Target, a DUF2173 family protein from unclassified Guyparkeria: MSDLKTLSSMPGTVAAFQFDEEGRFEDAVITDDVVIDRDTLDLLGHLCVANMAIGAMQARGWEGMSDVKGFYPVQGFTFVGLDWSAVSRGHQGVVLSNDKADFDAAYKALAG
Binder, an 84-residue minibinder and the first template: MDKDLEKVMEMLGVDEVEKEIDIDDDDIEIRIFPAKSDNDDDDRKILIIYISNKKLGFKIIQAYVKDKDGEVRFIPFQVDVKPV

Modelled complex:
């Protein structure tokens, strides 16, 4: 699990946050509290956990329909919004401004 | 090609769609695109799922990215959906 202050220093980071196995908010370093608040991060944590589970379930379904294998288990989730995005891995995530986001670099930093 | 699908492939850096698997049932269209990226030094495998319903007017695009270490992330994309 990576240090939230270190995660929050990446270019374009609006927040770095941590959630439990059910997606409940645990902690954050928020760099732009006009853009995002703790209630929104709690919703995002739940969304991250749910989507990793949905993604893995669907990938097994797609394997059965297409014989395309190997896209599970799912360790991470990326949500691309209009102005900002969220990248998560395990029980941590970062919210990034789309103008400055590097999704691959953010994902790798979460591997910490 | 669908404009949103083309944009998703561009965003993911898709260089080659390895094949297209088509599944059609009445008004539901499912397209499955195993793909890969050979841009930069990062070999990655990509799976893109396109689902549309012409009668209900919805479209869903989802992607999975598997990096060279075998780790998979799931990337659902927001597309137009008419409210009920």

The site on the target combines two helical stretches, a strand and the loops around them. Trp62 is its broad aromatic centre, with Asn51, Gly55, Gln58 and Ala59 earlier in the helical region and Met65 and Ser66 just beyond. Val68, Gly70, Phe71 and Val74 lie in the loop that follows, and Gln75 leads into the strand that carries Gly76, Phe77 and Thr78. Charged and polar groups stand at the edge: Arg89, Asp104 and Tyr107.

The binder meets this surface with a sheet. Its Ile30, Ile32, Ile49 and Ile51 rest on the target's Trp62, while its Lys45, Leu47, Tyr64, Lys66 and Val72 gather around the target's Phe71. The binder's sixth strand runs along the target's strand, and the two are joined by hydrogen bonds between their backbones. At the rim, binder residues Arg44 and Arg73 form salt bridges with the target's Asp104, and binder Glu71 forms one with the target's Arg89.

The structures and the outcomes described here are all computed; none has been measured in an experiment. Each variant is compared with the template, meaning the best design so far by the model's reckoning.

The first variant carries p.Ile21Ala, on the binder's second strand. It is much less likely to bind, by the model. In the template, Ile21 sits against the target's Ser66, at the end of the helical part of the site. With alanine, the model no longer settles on a confident placement of the two proteins, so no new contact can be read. Alanine is a much smaller hydrophobic residue, and the lost bulk probably leaves this edge of the interface poorly filled. The template keeps Ile21.

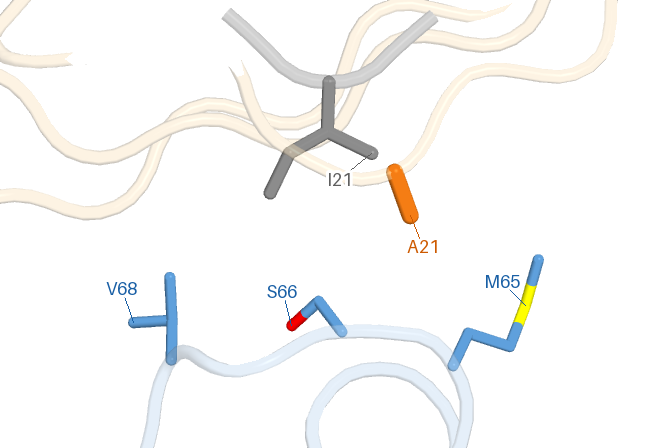
Close-up of p.Ile21Ala, with the old side chain in gray, the new one in orange and the target's Met65, Ser66 and Val68 in blue. In every panel, a dashed line is a polar contact in that particular model; the description keeps to bonds found in a majority of the models.

Next comes p.Leu47Ser, on the fourth strand. The change is predicted to be harmful. Leu47 of the template touches two hydrophobic residues of the target, Val68 and Phe71. The variant has no reliably predicted pose, so what serine does there is unknown. A likely reason for the decline is polarity: serine is small and carries a hydroxyl group, and it offers little to a hydrophobic pair. Leu47 stays in the template.

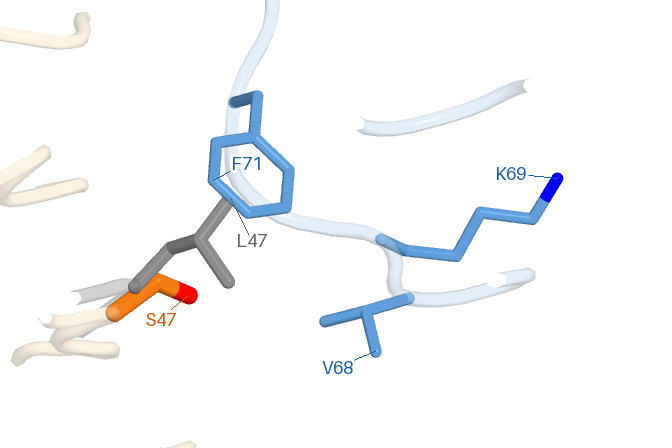
Close-up of p.Leu47Ser, with the target's Val68, Lys69 and Phe71.

The change p.Asp42Glu falls in a loop of the binder, ahead of the fourth strand. Predicted binding is essentially unchanged. Asp42 makes only a marginal contact with the target's Lys108, and Glu42 has no lasting contact with the target at all. Elsewhere, binder Ile32 loses its contact with the target's Trp62, without visible cost in the prediction. Both residues are acidic and differ by one carbon in length, which probably matters little at a place that does so little at the interface. With no gain to carry forward, the template retains Asp42.

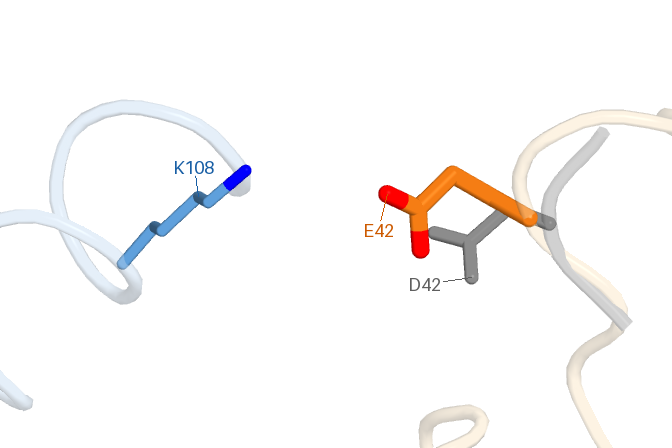
Close-up of p.Asp42Glu, with the target's Lys108.

Position 47 returns with p.Leu47Tyr, which puts a large aromatic residue where the template has leucine. By the model, this variant is much less likely to bind. The residue being replaced is the one that lies against the target's Val68 and Phe71, and once again the prediction gives no trustworthy arrangement of the complex. Tyrosine could in principle stack on a phenylalanine, but it is bulkier than leucine, and the space between the two proteins may not admit it. Together with the serine variant, this suggests that the position needs a side chain that is both hydrophobic and of moderate size. The template is still the starting design.

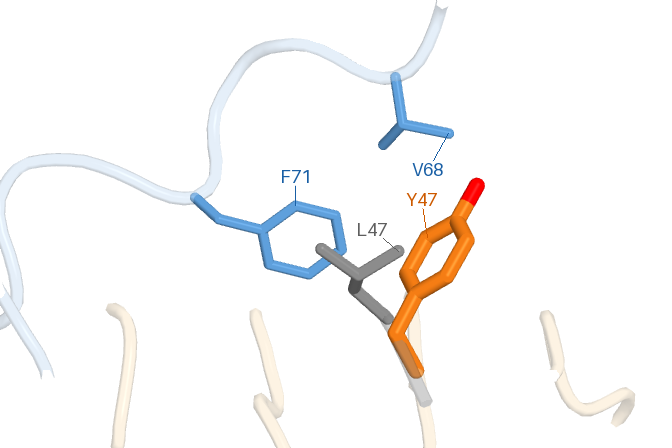
Close-up of p.Leu47Tyr, with the target's Val68 and Phe71.

On the sixth strand, the one that pairs with the target, the change is p.Val72Leu. Predicted binding drops sharply. Val72 has two roles in the template. Its side chain rests on the target's Phe71 and Val74, and its backbone forms hydrogen bonds with the backbones of the target's Gln75 and Gly76, plus one to the side chain of Gln75. For the leucine variant the model finds no pose it is confident in. Leucine is just as hydrophobic in character but one carbon larger, so a tight fit at this point is a reasonable inference. Val72 remains.

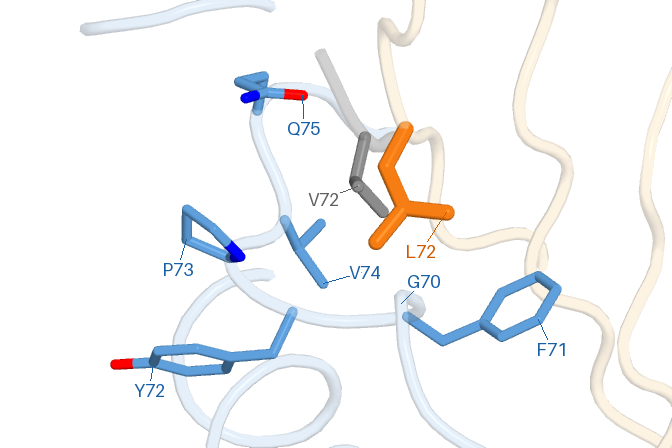
Close-up of p.Val72Leu, with the target's Gly70, Phe71, Tyr72, Pro73, Val74 and Gln75.

The change p.Ile21Thr goes back to the second strand. The variant is less likely to bind, by the model, though the fall is not as steep as with alanine. The contact at stake is again the one between Ile21 and the target's Ser66, and again the predicted complex is too uncertain to show what replaces it. Threonine is branched near the backbone, as isoleucine is, but it is smaller and has a hydroxyl group. The loss of hydrophobic surface is the probable cause. Isoleucine is kept in the template.

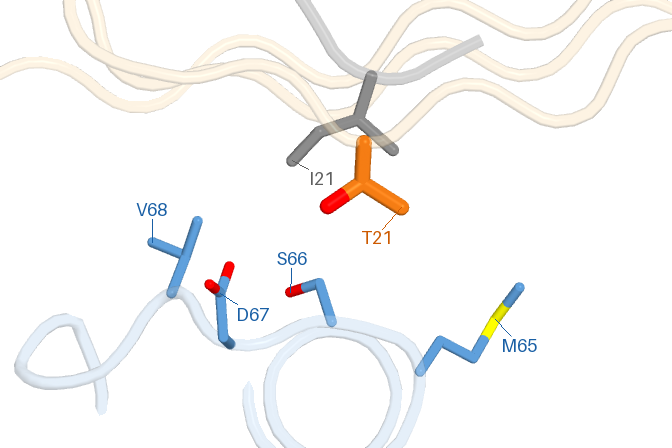
Close-up of p.Ile21Thr, with the target's Met65, Ser66, Asp67 and Val68.

In p.Ile51Tyr, the altered residue is on the fourth strand, facing the target's large tryptophan. The change is predicted to be harmful. Ile51 lies on Trp62 in the template, as one of several isoleucines that cover that ring. Tyr51 has no steady contact with any target residue. Tyrosine is larger and carries a polar hydroxyl, and it perhaps cannot settle into the space that isoleucine fills. The template therefore continues with Ile51.

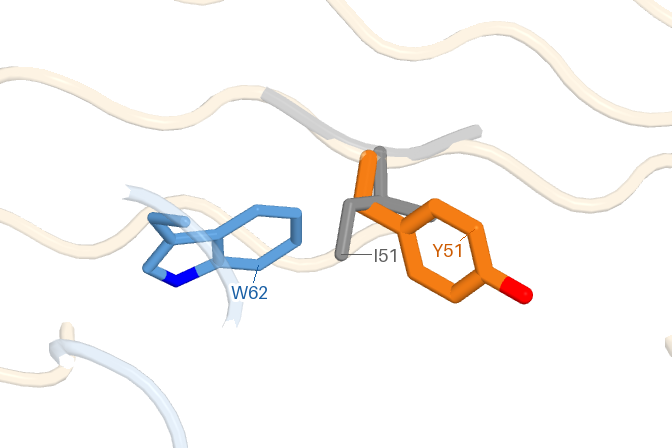
Close-up of p.Ile51Tyr, with the target's Trp62.

The next variant has p.Ile75Met, on the sixth strand. Predicted binding is greatly improved. The residue itself hardly changes its partner: Ile75 touches the target's Thr78, and so does Met75. The difference appears around it, where the interface extends to the target's Val80. Binder Met11, on the first helix, and binder Phe77 both come to rest on Val80, and the backbone of binder Pro76 now pairs with that of Val80. Methionine is longer and more flexible than isoleucine, which may let the end of the strand settle closer to the target, though the contacts alone do not prove it. This variant becomes the new template, and Met75 is carried forward.

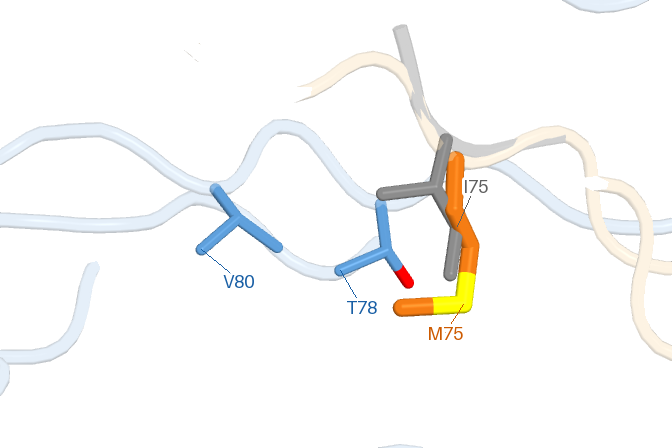
Close-up of p.Ile75Met, with the target's Thr78 and Val80.

With Met75 in place, the change p.Val72Trp tests the largest of the natural side chains at position 72. The variant is much less likely to bind, by the model. Here the pose can be read. Trp72 keeps the backbone pairing with the target's Gln75 and Gly76, its side chain lies on Gly70, Phe71 and Tyr72, and it also forms a hydrogen bond to the backbone of Gly70. Yet binder Lys45 and Lys66 both lose their contacts with Phe71, and Lys66 also loses its own hydrogen bond to the Gly70 backbone. The big ring seems to take its neighbours' place, which agrees with the poor result for leucine. Val72 stays.

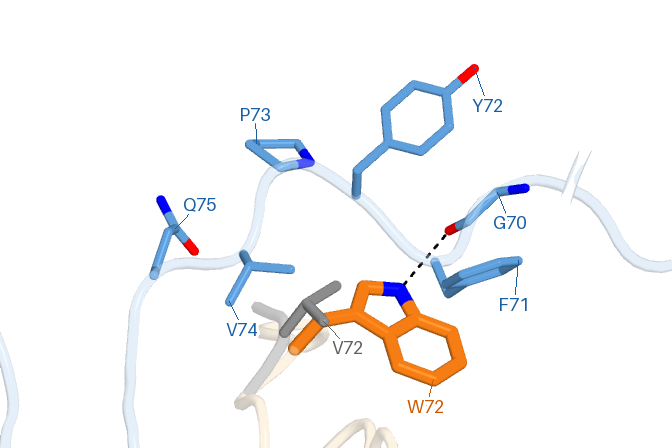
Close-up of p.Val72Trp, with the target's Gly70, Phe71, Tyr72, Pro73, Val74 and Gln75.

Beside it on the same strand, p.Glu71Asp shortens an acidic side chain by one carbon. The change is predicted to be harmless, with no gain either. Glu71 lies against the target's Gln75 and Tyr107, forms a salt bridge with Arg89 and shares a hydrogen bond with Tyr107. Asp71 does every one of these things too. The negative charge is probably what counts opposite Arg89, and both residues have it. The template goes on with Glu71.

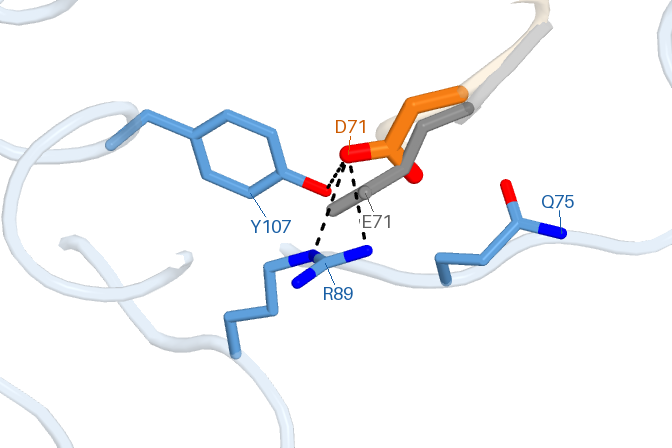
Close-up of p.Glu71Asp, with the target's Gln75, Arg89 and Tyr107.

Position 21 is changed again, this time by p.Ile21Asn. Predicted binding is reduced. Asn21 still touches the target's Ser66, so the direct contact survives on paper, but binder Ile30 no longer rests on the target's Trp62. Asparagine is polar, and it probably gives poorer support than isoleucine in this largely hydrophobic part of the sheet. Ile21 holds its place in the template.

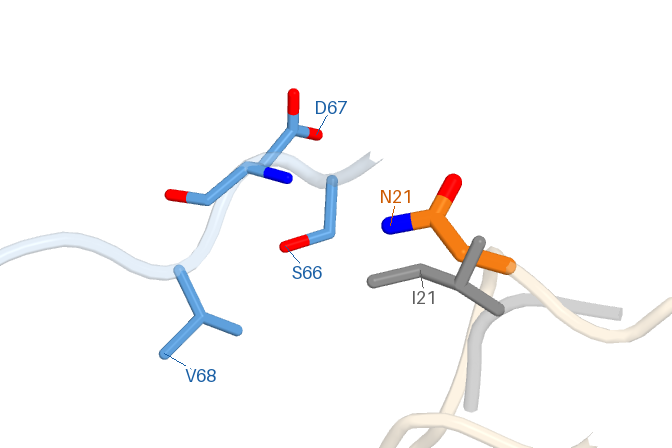
Close-up of p.Ile21Asn, with the target's Ser66, Asp67 and Val68.

The change p.Pro34Val lies at the end of the third strand. It leaves predicted binding about where it was. Pro34 rests on the target's Val68, and Val34 does the same. The surroundings shift in both directions. Binder Lys19 gains a hydrogen bond to the backbone of Ser66, Ile32 reaches Met65 and Lys66 reaches Gly70, while Ile23 loses Met65, Ile30 loses Trp62 and Leu47 loses Val68. Both residues are small and hydrophobic, which probably explains why one can stand in for the other. Pro34 is retained.

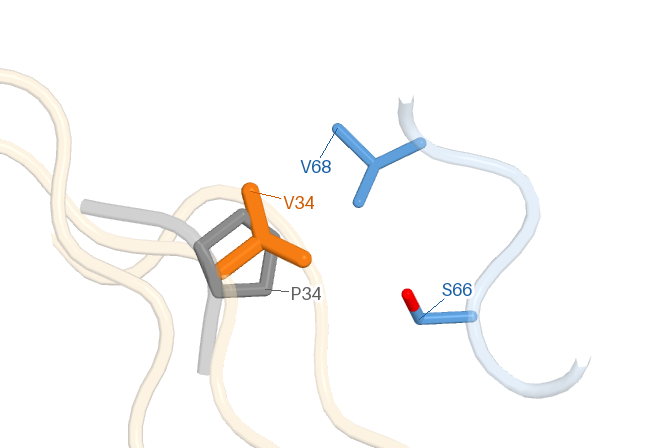
Close-up of p.Pro34Val, with the target's Ser66 and Val68.

In p.Met75Gln, the methionine of the current template gives way to a polar side chain of similar length. The variant is much less likely to bind, by the model. Met75 touches the target's Thr78, and Gln75 of the binder touches both Thr78 and Val80, so the local contacts do not look poorer. Further off, binder Ile23 and Ile30 lose Met65 and Trp62, Ile21 moves from Ser66 to Met65, and binder Glu20 comes to lie on Val68 and close to Asp67, which is also negative. The likeliest reason is that an uncharged but polar group is a poor substitute for a hydrophobic one here. Met75 stays in the template.

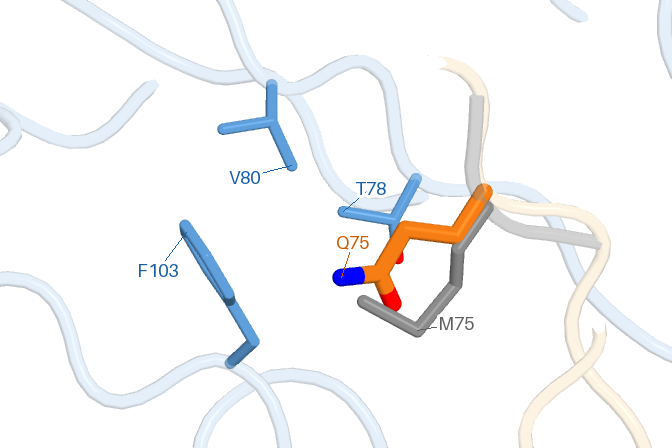
Close-up of p.Met75Gln, with the target's Thr78, Val80 and Phe103.

Near the binder's C-terminus, in a loop, the change is p.Asp80Gln. It is predicted to be harmful. Asp80 sits against the target's Leu82, and Gln80 sits there as well. The variant even gains a hydrogen bond between binder Gln62 and the target's Gln58. Nothing in these contacts accounts for the decline, and it is best left unexplained. The template keeps Asp80.

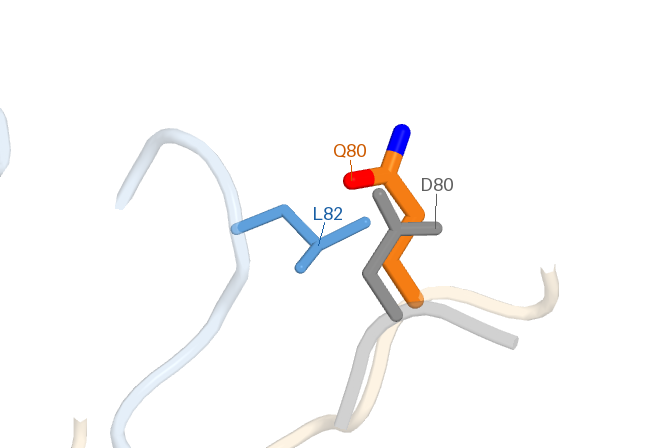
Close-up of p.Asp80Gln, with the target's Leu82.

The change p.Pro76Gln is on the sixth strand, next to Met75. The variant is more likely to bind, by the model. Pro76 lies on the target's Phe77 and Phe79, and its backbone pairs with that of Val80. Gln76 keeps all of this and adds backbone pairing with Thr78. Binder Gln62 also gains a hydrogen bond to the target's Gln58, while Val72 loses its backbone pairing with Gly76. Proline lacks the backbone N–H that most residues can offer to a neighbouring strand, so its removal is a plausible source of the improvement. The template now carries Gln76 as well as Met75.

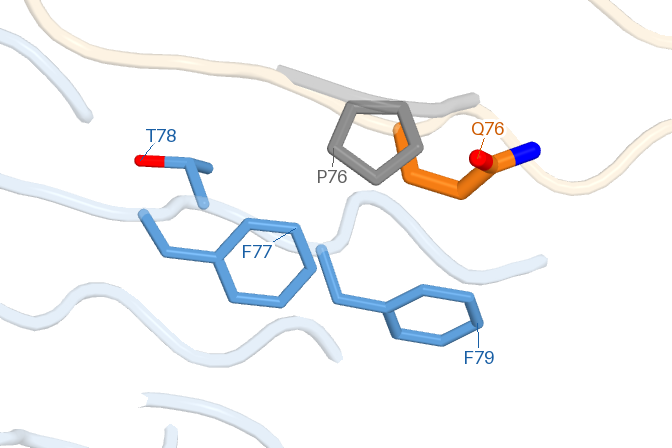
Close-up of p.Pro76Gln, with the target's Phe77, Thr78 and Phe79.

The same position is then altered by p.Gln76Leu. Predicted binding is practically unchanged. Leu76 keeps the backbone pairing with the target's Thr78 and Val80 and the contact with Phe77, but gives up the one with Phe79. Binder Tyr64 gains a contact with Trp62, and Val72 regains its pairing with Gly76. Leucine, like glutamine, has a normal backbone N–H, so the strand pairing may matter more here than the polarity of the side chain. Gln76 remains in the template.

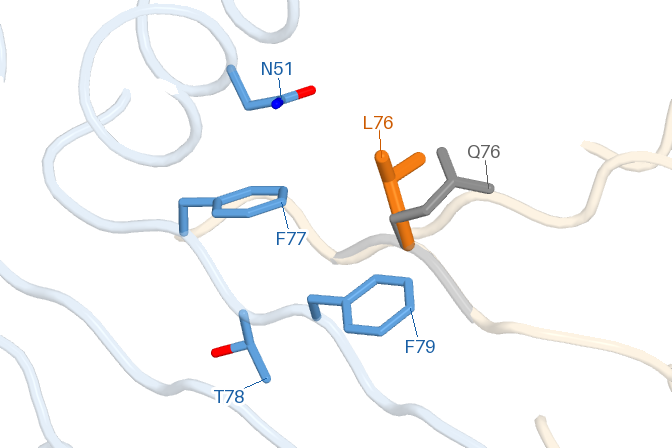
Close-up of p.Gln76Leu, with the target's Asn51, Phe77, Thr78 and Phe79.

One step along the strand, the change is p.Phe77Ser. Predicted binding falls steeply. The binder's Phe77 rests on the target's Val80, and Ser77 scarcely reaches it. Binder Gln76 also loses its contact with the target's Phe79. Serine is far smaller than phenylalanine and polar, so most of the hydrophobic cover over Val80 is probably gone. The template holds on to its Phe77.

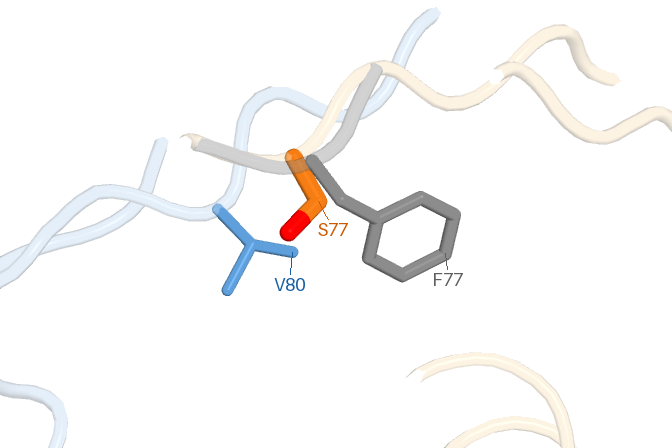
Close-up of p.Phe77Ser, with the target's Val80.

The change p.Ile21Met places a longer, unbranched hydrophobic side chain on the second strand. The variant is less likely to bind, by the model. Met21 touches the target's Ser66 just as Ile21 does, and no other contact is seen to change, so the contacts do not explain the result. It does show that hydrophobic character alone is not enough at this position. Ile21 stays, and the template is not altered.

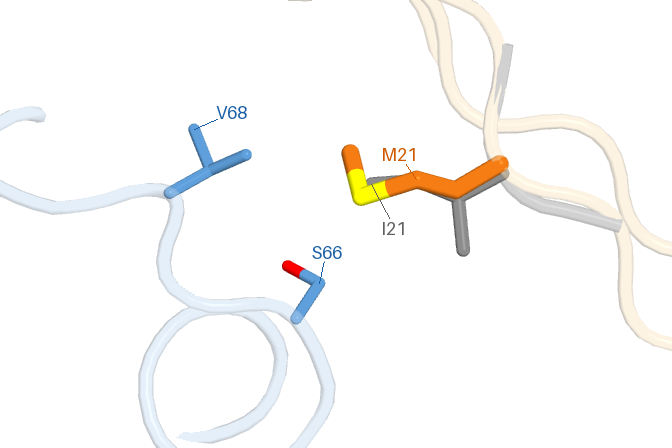
Close-up of p.Ile21Met, with the target's Ser66 and Val68.

No further variant follows, so the best design by prediction is the starting binder with two changes, p.Ile75Met and p.Pro76Gln: MDKDLEKVMEMLGVDEVEKEIDIDDDDIEIRIFPAKSDNDDDDRKILIIYISNKKLGFKIIQAYVKDKDGEVRFMQFQVDVKPV

It is much more likely to bind than the starting design, by the model, and its interface is predicted with confidence. The sixth strand now follows the target's strand further, with backbone pairing from Gln75 to Val80. Binder Met11 touches Val80 and Phe103, and binder Gln78 reaches Phe79, Gly81 and Leu82.

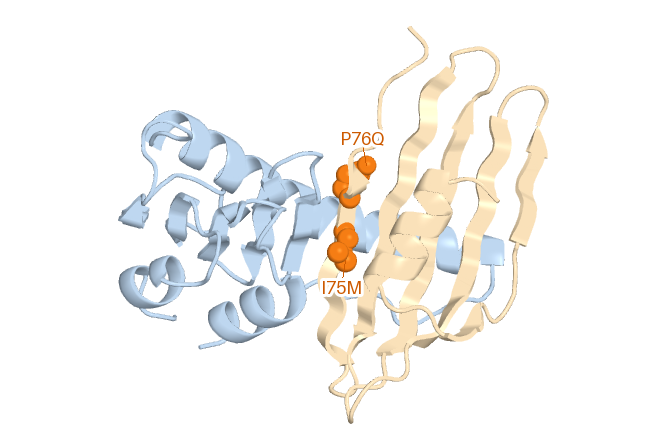
The whole final complex, with the target in pale blue, the binder in pale orange and the side chains that differ from the start as orange spheres.

What the predictions favor, then, is a binder whose edge strand pairs closely with the target's strand from Gln75 to Val80. On that strand, position 72 wants valine: both larger hydrophobic residues tried there are strongly disfavored. Position 75 wants methionine, ahead of isoleucine and of polar glutamine. Position 76 accepts glutamine or leucine about equally, and either looks preferable to proline. Position 77 wants a large hydrophobic side chain such as phenylalanine over Val80, and serine is to be avoided. Position 71 wants an acid facing Arg89, and either length will do.

Across the rest of the sheet, the target's Trp62, Val68 and Phe71 call for well-fitted hydrophobic residues. Leucine at 47 is favored over both a small polar residue and a bulky aromatic one, and isoleucine at 51 over tyrosine. Isoleucine at 21 is preferred to alanine, threonine, asparagine and methionine, although the methionine result has no clear explanation. At 34, proline and valine serve equally well against Val68. Out in the loops, position 42 tolerates either acid, while aspartate at 80 is favored over glutamine for reasons the contacts do not reveal. Other contacts, such as the salt bridges from Arg44 and Arg73 to Asp104 and the contacts of Tyr64 and Phe74 around Gly55, recur in the predicted interface but are not tested by any change here, so their importance remains an expectation.